# Reading the interface between a minibinder and a TnsA domain protein

The starting design was a 79-residue minibinder with a long N-terminal loop and four helices, the first of which lay across the target, a TnsA endonuclease N-terminal domain-containing protein from Alphaproteobacteria. All structures and binding effects here are a prediction model's presumably sensible estimates, and none was measured.

Target sequence: MTRIIPPSHRSITGSLPTRFPARQLHYESKLERDFLILLEIDAGLELVETQPVTLDLVVEGRRRRYTPDILATWWDDAHFTYGKRRMIFEVKPYSVLKRDHSELAPKFRAAKRHFASKGVGFRVVTDRSIYCTKQANAVLLGPPMRRPLSQDIITTVRAILTYPGIEDRSLGEVKKLLIADGLLRDTAQQALLHMLGIGYLVADLNLPITDETRMKWWANVLVEEGVLETG

Starting binder sequence: MDDADPSQGPNPRDFTPGQLERYNEDEEMNHAAFLLRQADAGDRSAQAAITPETLEAIARDHPRFRPIAERILRQLARR

This is the structural model for those sequences.
Amino acid sequence: MTRIIPPSHRSITGSLPTRFPARQLHYESKLERDFLILLEIDAGLELVETQPVTLDLVVEGRRRRYTPDILATWWDDAHFTYGKRRMIFEVKPYSVLKRDHSELAPKFRAAKRHFASKGVGFRVVTDRSIYCTKQANAVLLGPPMRRPLSQDIITTVRAILTYPGIEDRSLGEVKKLLIADGLLRDTAQQALLHMLGIGYLVADLNLPITDETRMKWWANVLVEEGVLETG
Amino acid sequence: MDDADPSQGPNPRDFTPGQLERYNEDEEMNHAAFLLRQADAGDRSAQAAITPETLEAIARDHPRFRPIAERILRQLARR
Repeated sequence: MTRIIPPSHRSITGSLPTRFPARQLHYESKLERDFLILLEIDAGLELVETQPVTLDLVVEGRRRRYTPDILATWWDDAHFTYGKRRMIFEVKPYSVLKRDHSELAPKFRAAKRHFASKGVGFRVVTDRSIYCTKQANAVLLGPPMRRPLSQDIITTVRAILTYPGIEDRSLGEVKKLLIADGLLRDTAQQALLHMLGIGYLVADLNLPITDETRMKWWANVLVEEGVLETG
Repeated sequence: MDDADPSQGPNPRDFTPGQLERYNEDEEMNHAAFLLRQADAGDRSAQAAITPETLEAIARDHPRFRPIAERILRQLARR
């Protein structure tokens, strides 16, 4: 069950709009927010929850209360990005993890053992793994993904990317074709970013998004090019 | 301790070219499954992003996706 947190008064908490069922995810640090942004573009995820449960752990003979930061659940037939269908993430700055290692390590070992008994993975994530090219792209794609996108633009881009003989096209090439079709440059750019964010257009998001970014249509992985007759 | 090692997450910078190719293929499949689920749920944008011909090919060639592709085809036929 997703916990609902009242809006903060500019403290360490906040809310992030999301595609997941809760529609809003409440975070308690900037680093946590930035990891949630990265998770937003992982299409295999079914559900993301923040502060999902509070549990009692026995750590070095003492009871300790523990609330992990994030529970992420992939679809059961998806590729699991972190190796398990359900993952608990603890979000910590690397410097804090190193500084407080002797205090944190026994707690995290106990947490890992507890979740492993339930088949749930446990991972500590830090700024060193969160801040990567893909996360920067996810930041760029967030706002476009939340704007309206016309079905006419979708069908036009589909036609461009599924034209017989085409495996992919650059973002710049598709943008030029949309502009020639009558779109303003900024409208074309925002629509292409929108489709990259929601996955209608597929690119290697481990590389920066530029006009040279190679894009293909999402269905291409499922169909052979010579089988389709476009209407 | 090893449980706290941040290097244990997926980091494409460390992949060989073959590992990166498989990683990207896995992400592409996750995207395809997600978008088919959206179309099956009646999302009009997702339905505009696919044709009946593509759905028929998916149903023919991918047993995993056949039931969902056939459901979407029935929805499109009713519209």

On binder helix 1, A32, L35 and L36 met a hydrophobic patch formed by target Y200, W218 and L222, while binder N30, H31 and F34 gathered around target A43. Binder E27 and R64 formed salt bridges with target K134 and D77, respectively. The backbone of helix 2 and the following loop hydrogen-bonded to target R158, Y200, W217 and W218.

Every change below was made in the binder. Each variant was built from and compared with the reference, meaning the best design up to that point.

## 1. L35F

Binder L35, in helix 1, rested against target Y200 and W218. Phenylalanine here was computed to be unfavorable. It touched the same two rings, but nearby contacts disappeared, including the hydrogen bond from the backbone of binder A49 to target W218. The bulkier side chain probably nudged its neighbors away from the surface.

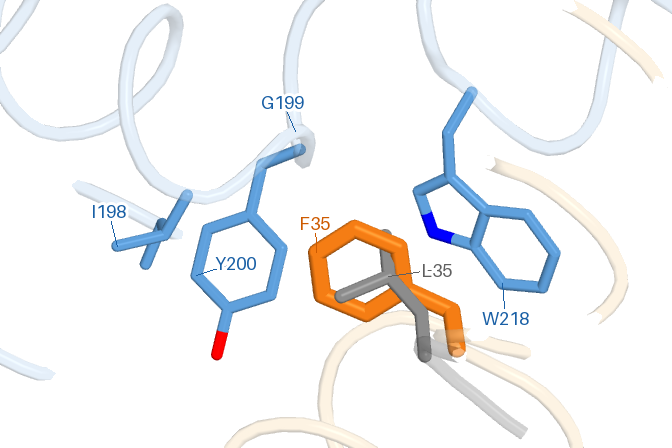
L35F beside target Y200 and W218, with the old side chain gray, the new one orange and target residues blue. These views use one predicted model apiece and draw its polar contacts as dashes; the discussion ignores those that don't recur across predictions.

## 2. L35I

The same leucine, against target Y200 and W218, was changed to isoleucine. This was expected to enhance affinity, and the variant became the reference. I35 kept both partners, and binder R64 settled against target D77. Isoleucine matches leucine in size but branches nearer the backbone, a shape that may fit these rings better than either leucine or phenylalanine.

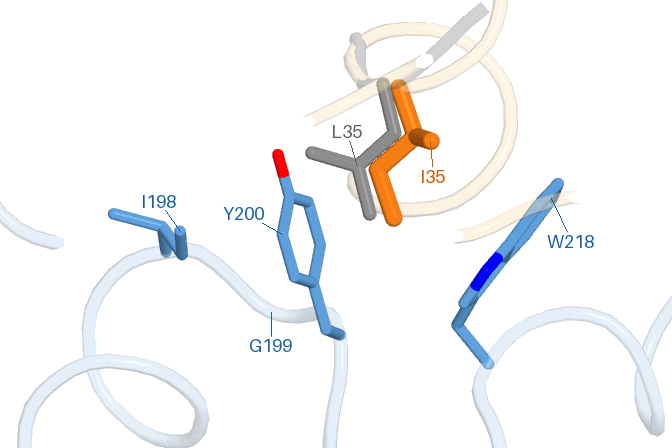
L35I with target I198, G199, Y200 and W218.

## 3. P12T

In the binder's N-terminal loop, P12 lay against target N206. Threonine left predicted affinity about the same and was not kept. T12 added a hydrogen bond to N206, while binder R64 lost its salt bridge to target D77. An exposed hydrogen bond may earn little because it replaces bonds to water.

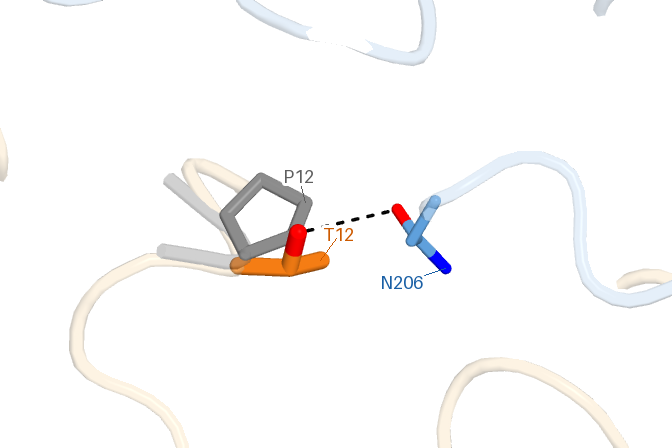
P12T next to target N206.

## 4. D26M

Binder D26, in helix 1, touched target H79 and hydrogen-bonded to it. Methionine was computed to be neutral, so the reference stood. M26 retained the contact without the bond, and contacts elsewhere were both gained and lost. That hydrogen bond therefore seemed replaceable.

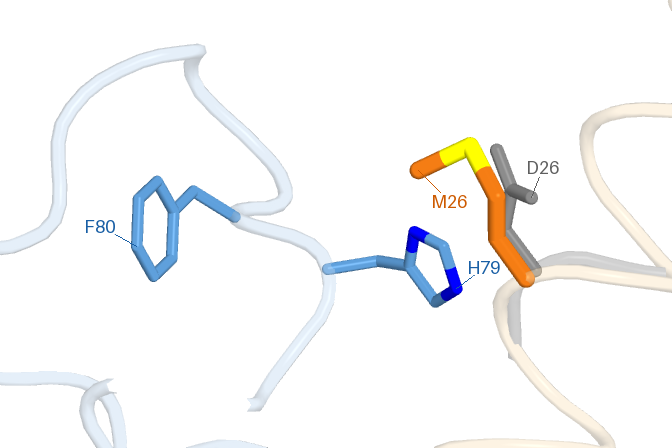
D26M near target H79 and F80.

## 5. P10Y

P10, in the binder's N-terminal loop, leaned on target Y82. The tyrosine variant was level with the reference by the score and was set aside. Y10 reached target T81 as well as Y82, but binder R64 let go of target D77. The extra surface may have been too modest to matter.

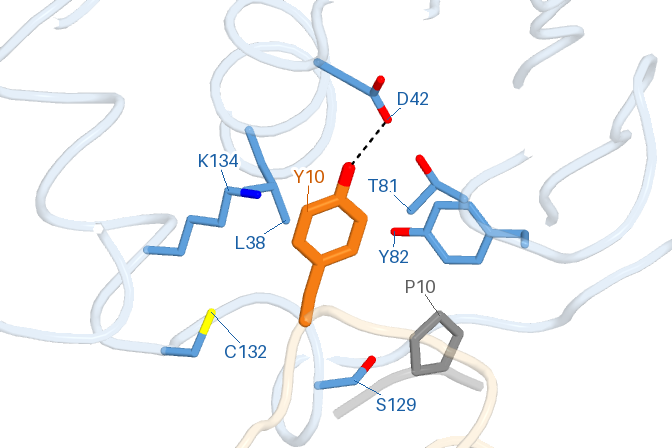
P10Y among target L38, D42, T81, Y82 and K134, with the old binder superimposed on the new pose.

## 6. F34Q

The ring of binder F34, in helix 1, covered target A43. Glutamine brought a large predicted loss and was rejected. The variant could not be placed reliably on the target, so its contacts are unknown. A flexible, polar amide presumably could not replace a broad nonpolar ring over alanine's methyl group. A residue with few partners can still matter greatly.

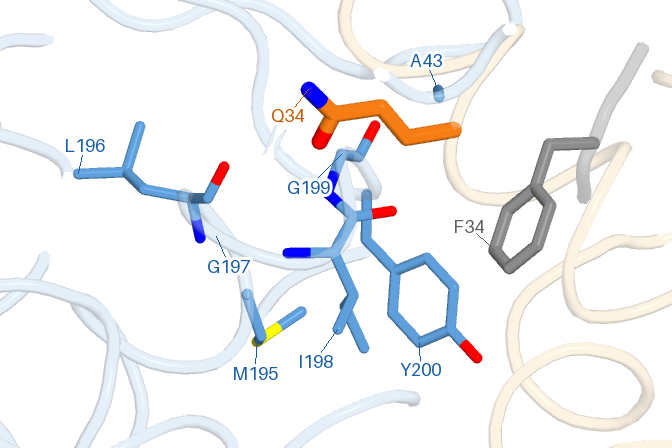
F34Q overlaid on the earlier design's pose, near target A43, I198, G199 and Y200.

## 7. Q8K+N24S+F65T

Binder loop residue Q8 grazed target R123 and V124, N24 in helix 1 hydrogen-bonded to target D204 and N206, and F65 in helix 4 touched target L222. Together the changes were expected to reduce affinity sharply, and they were dropped. No dependable binding arrangement emerged. Serine may have been too short to keep the asparagine's bonds, but the combination does not identify a culprit.

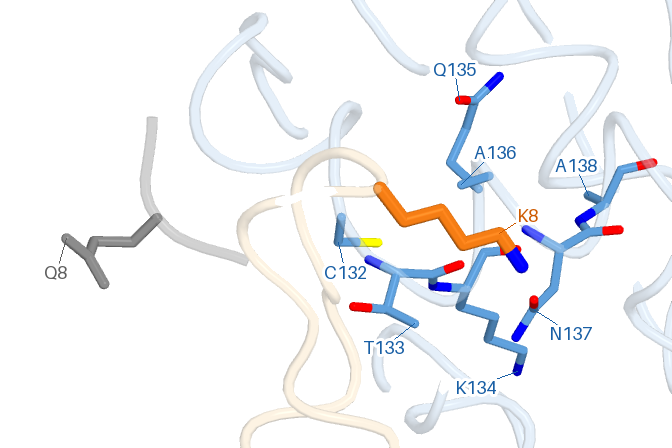
Q8K overlaid on the earlier design's pose, with target residues C132 through A138.

## 8. F65A

Binder F65 met target L222 from helix 4. Trimming it to alanine made no appreciable difference to predicted affinity, and the reference was retained. A65 instead touched target L228 and formed a backbone hydrogen bond with target T230. The ring thus appeared dispensable, suggesting that its removal alone did not explain variant 7.

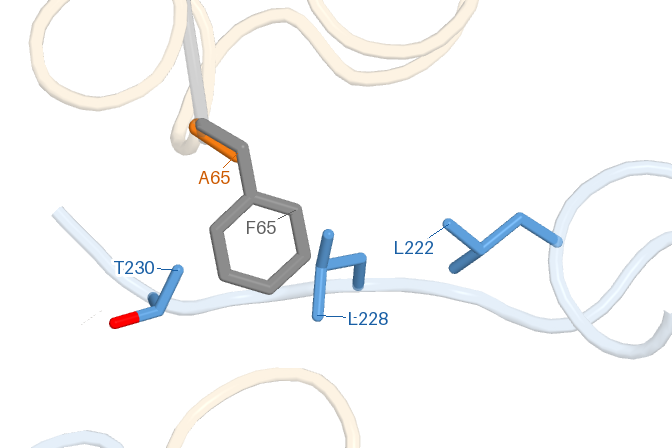
F65A with target L222, L228 and T230.

## 9. Y23T

From binder helix 1, Y23 hydrogen-bonded to target K134. Threonine gave neither a predicted gain nor a loss and was not adopted. The shorter side chain made no consistent target contact. Binder E27 still paired with K134, which may have made the tyrosine's bond redundant.

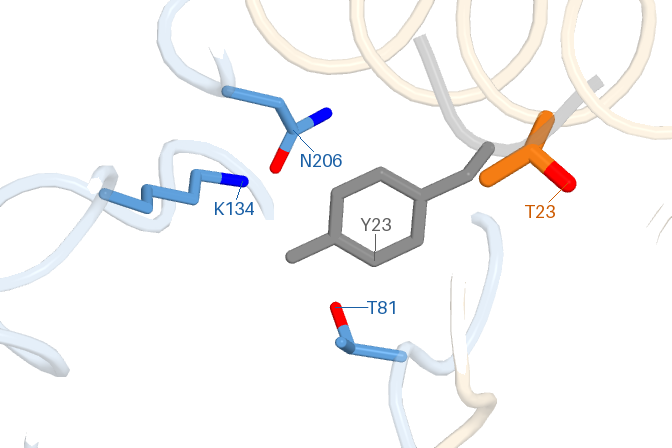
Y23T near target T81, K134 and N206.

## 10. R44L+T54L+R64Y

Binder R44 in helix 2 brushed target Q151, and T54 in helix 3 skimmed target A219 and V223. Binder R64 in helix 4 held target D77 by a salt bridge and a hydrogen bond to its backbone. The variant was far inferior by the score and was discarded. Its position on the target was uncertain. The salt bridge had vanished harmlessly in variants 3 and 5, so poor accommodation of the new hydrophobic side chains is at least as plausible a cause.

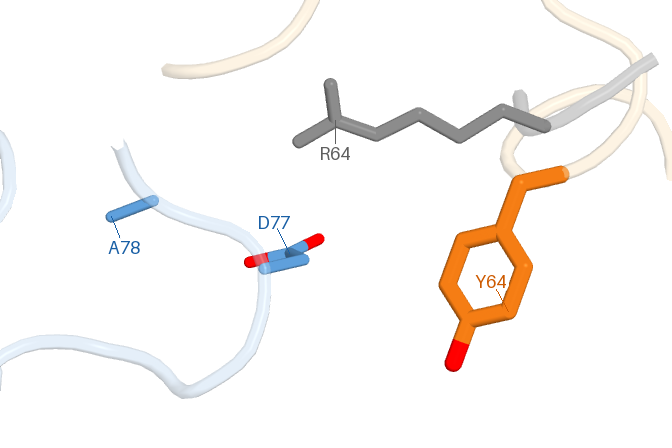
R64Y overlaid on the earlier design's pose, beside target D77 and A78.

## 11. D2S

Near the binder's N-terminus, D2 made only glancing contact with target K112. Predicted affinity was essentially unchanged with serine, and the reference stayed. S2 found no regular partner, and binder R64 again parted from target D77. Position 2 probably contributed little with either side chain.

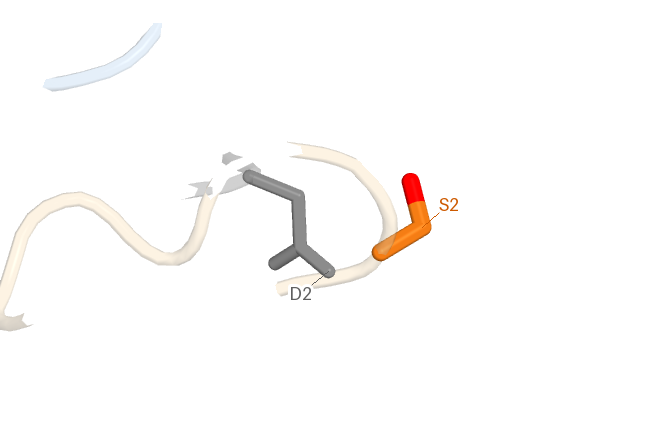
D2S with the old binder superimposed on the new pose and no target residue near enough to draw.

## 12. G9Y+P12W+L36G

In the binder's loop, G9 lay just within reach of target R123 and P12 touched target N206. In helix 1, L36 rested on target W218. This combination was computed to be strongly unfavorable and was not kept. It yielded no trustworthy pose. Glycine at 36 would remove a hydrophobic contact and could loosen the helix, although the bulky new loop residues might also have been responsible.

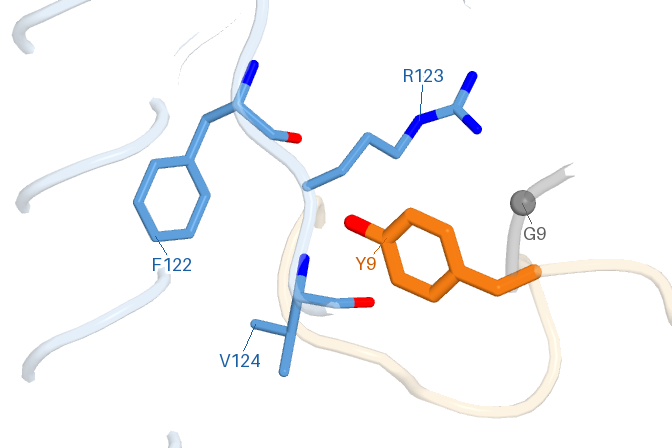
G9Y overlaid on the earlier design's pose, near target F122, R123 and V124.

## 13. P10Y+P12T+D61K

Binder loop residues P10 and P12 touched target Y82 and N206, respectively, while D61 in helix 3 had no lasting target contact. The result was a predicted gain, and all three changes joined L35I in the reference.

Y10 now nestled among target F35, L38, L39, T81, Y82 and K134 and hydrogen-bonded to target D42. Such a site suits tyrosine, offering nonpolar walls for its ring and a partner for its hydroxyl. T12 hydrogen-bonded to target N206, and K61 to the backbone of target E224. Binder M1 also reached target L97, H101 and A105.

Neither loop change had helped alone, and D61K was never tried separately, so no single change earns the credit. Removing both prolines may have freed the loop to seat the tyrosine more deeply.

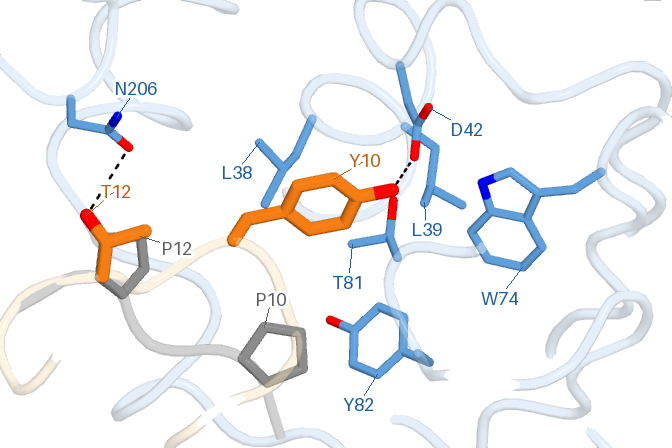
P10Y and P12T among target L38, L39, D42, Y82 and N206, with the old binder superimposed on the new pose.

## 14. S45A

Binder S45, in helix 2, hydrogen-bonded through its backbone to target Y200. Alanine was about equal by the score and was not carried forward. A45 only skimmed target Q151, I154 and Y200, while binder R44 came to rest on Q151. These small adjustments may have offset each other.

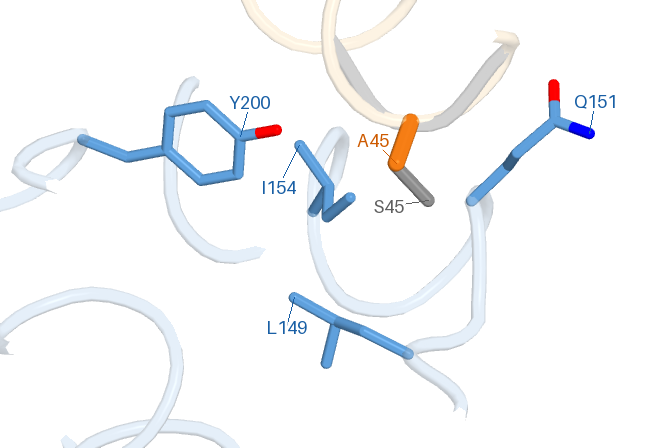
S45A with target L149, Q151, I154 and Y200.

## 15. H31I

In binder helix 1, H31 lay against target A43 and G199 and hydrogen-bonded to the backbone of target I198. Isoleucine was expected to leave affinity much as it was, so histidine stayed. I31 preserved the A43 and G199 contacts without the bond, suggesting that filling this space mattered more than polarity.

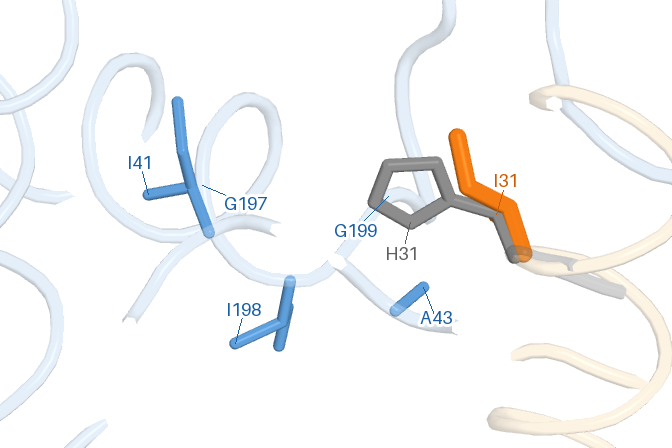
H31I near target A43, I198 and G199.

## 16. D5V

The backbone of binder loop residue D5 hydrogen-bonded to target R123. Valine had no clear computed effect and was not retained. V5 had no stable contact and binder M1 left its patch, but the backbone of binder S7 took over bonding to R123. The loop seemed able to trade one attachment for another.

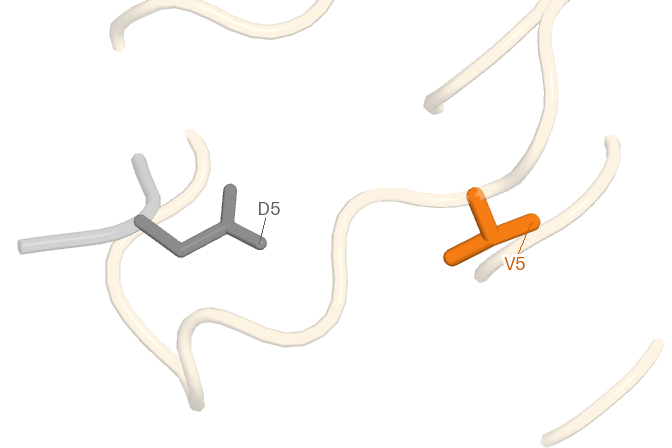
D5V with the old binder superimposed on the new pose and no target residue within drawing distance.

## 17. Q8I

Binder loop residue Q8 touched target Y82 and hydrogen-bonded to its backbone and to target R123. Isoleucine was computed to be neutral, leaving the reference in place. I8 stayed against Y82 without either bond, and binder G9 lost its backbone bond to target T81. Nonpolar contact may have compensated, or these bonds may have been worth little.

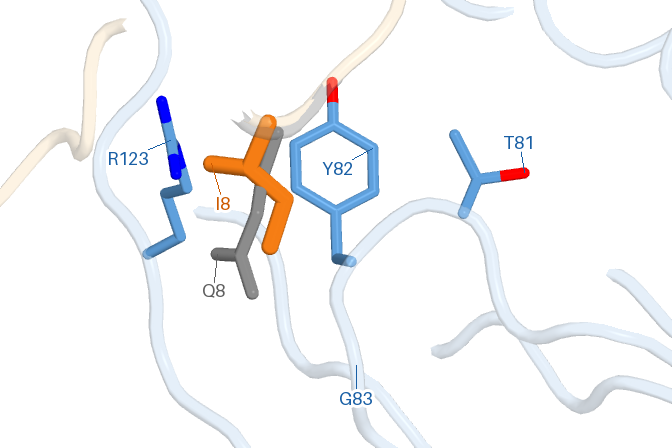
Q8I beside target T81, Y82, G83 and R123.

## 18. E27G+N30S+H62Y

In binder helix 1, E27 formed a salt bridge with target K134, and N30 fitted among target A43, G44, A78 and H79. Binder H62, in the loop after helix 3, touched target L222 and hydrogen-bonded to its backbone. A large predicted loss followed, and the changes were rejected.

The binder shifted on the target. G27 lost the salt bridge, S30 kept only the A43 contact and a hydrogen bond to the H79 backbone, and Y62 touched L222 without bonding. Weakening several attachments at once probably caused the loss, but their shares cannot be separated.

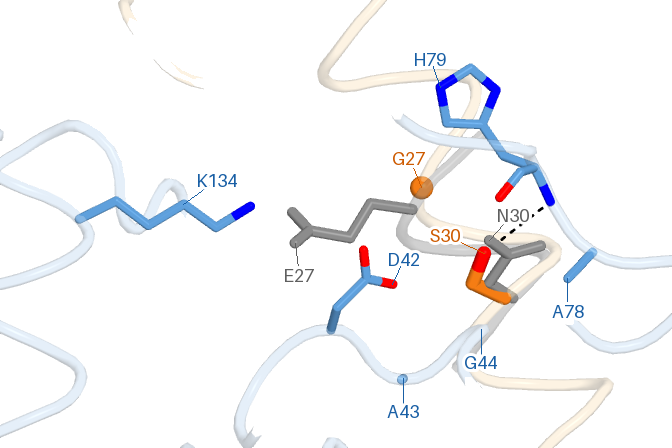
N30S and E27G with target A43, G44, A78, H79 and K134.

## The best design and what the target favors

The best design was variant 13, carrying P10Y+P12T+L35I+D61K, and it was far superior to the starting design by the score. Its interface was predicted with confidence.

Final binder sequence: MDDADPSQGYNTRDFTPGQLERYNEDEEMNHAAFILRQADAGDRSAQAAITPETLEAIARKHPRFRPIAERILRQLARR

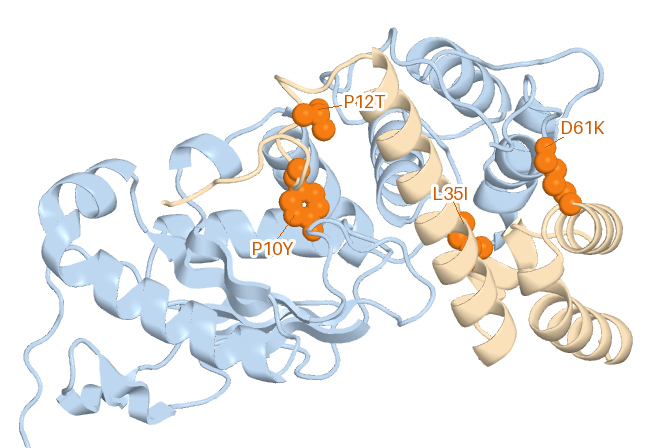
The whole final complex, with the target pale blue, the binder pale orange and side chains that differ from the start as orange spheres.

The predictions favored an interface carried by the nonpolar face of binder helix 1. The clearest evidence supported phenylalanine at 34 over target A43 and isoleucine at 35 against target Y200 and W218. They also favored tyrosine at binder position 10, in the site around target L38 and D42, but only together with threonine at 12 and lysine at 61.

Binder N24, E27, N30, L36 and H62 seem worth preserving: an acid facing target K134, a hydrophobic residue on target W218, and hydrogen-bonding side chains near target N206, H79 and L222. That advice is less certain, because these positions were changed only in groups. Binder positions 2, 5, 8, 23, 26, 31, 45 and 65 each tolerated a single substitution without predicted benefit.

The predictions argued against polar glutamine at 34 and a bulky ring at 35, and more tentatively against glycine within helix 1. Adding or removing an isolated hydrogen bond generally mattered little, so they favor fitting the nonpolar surfaces first.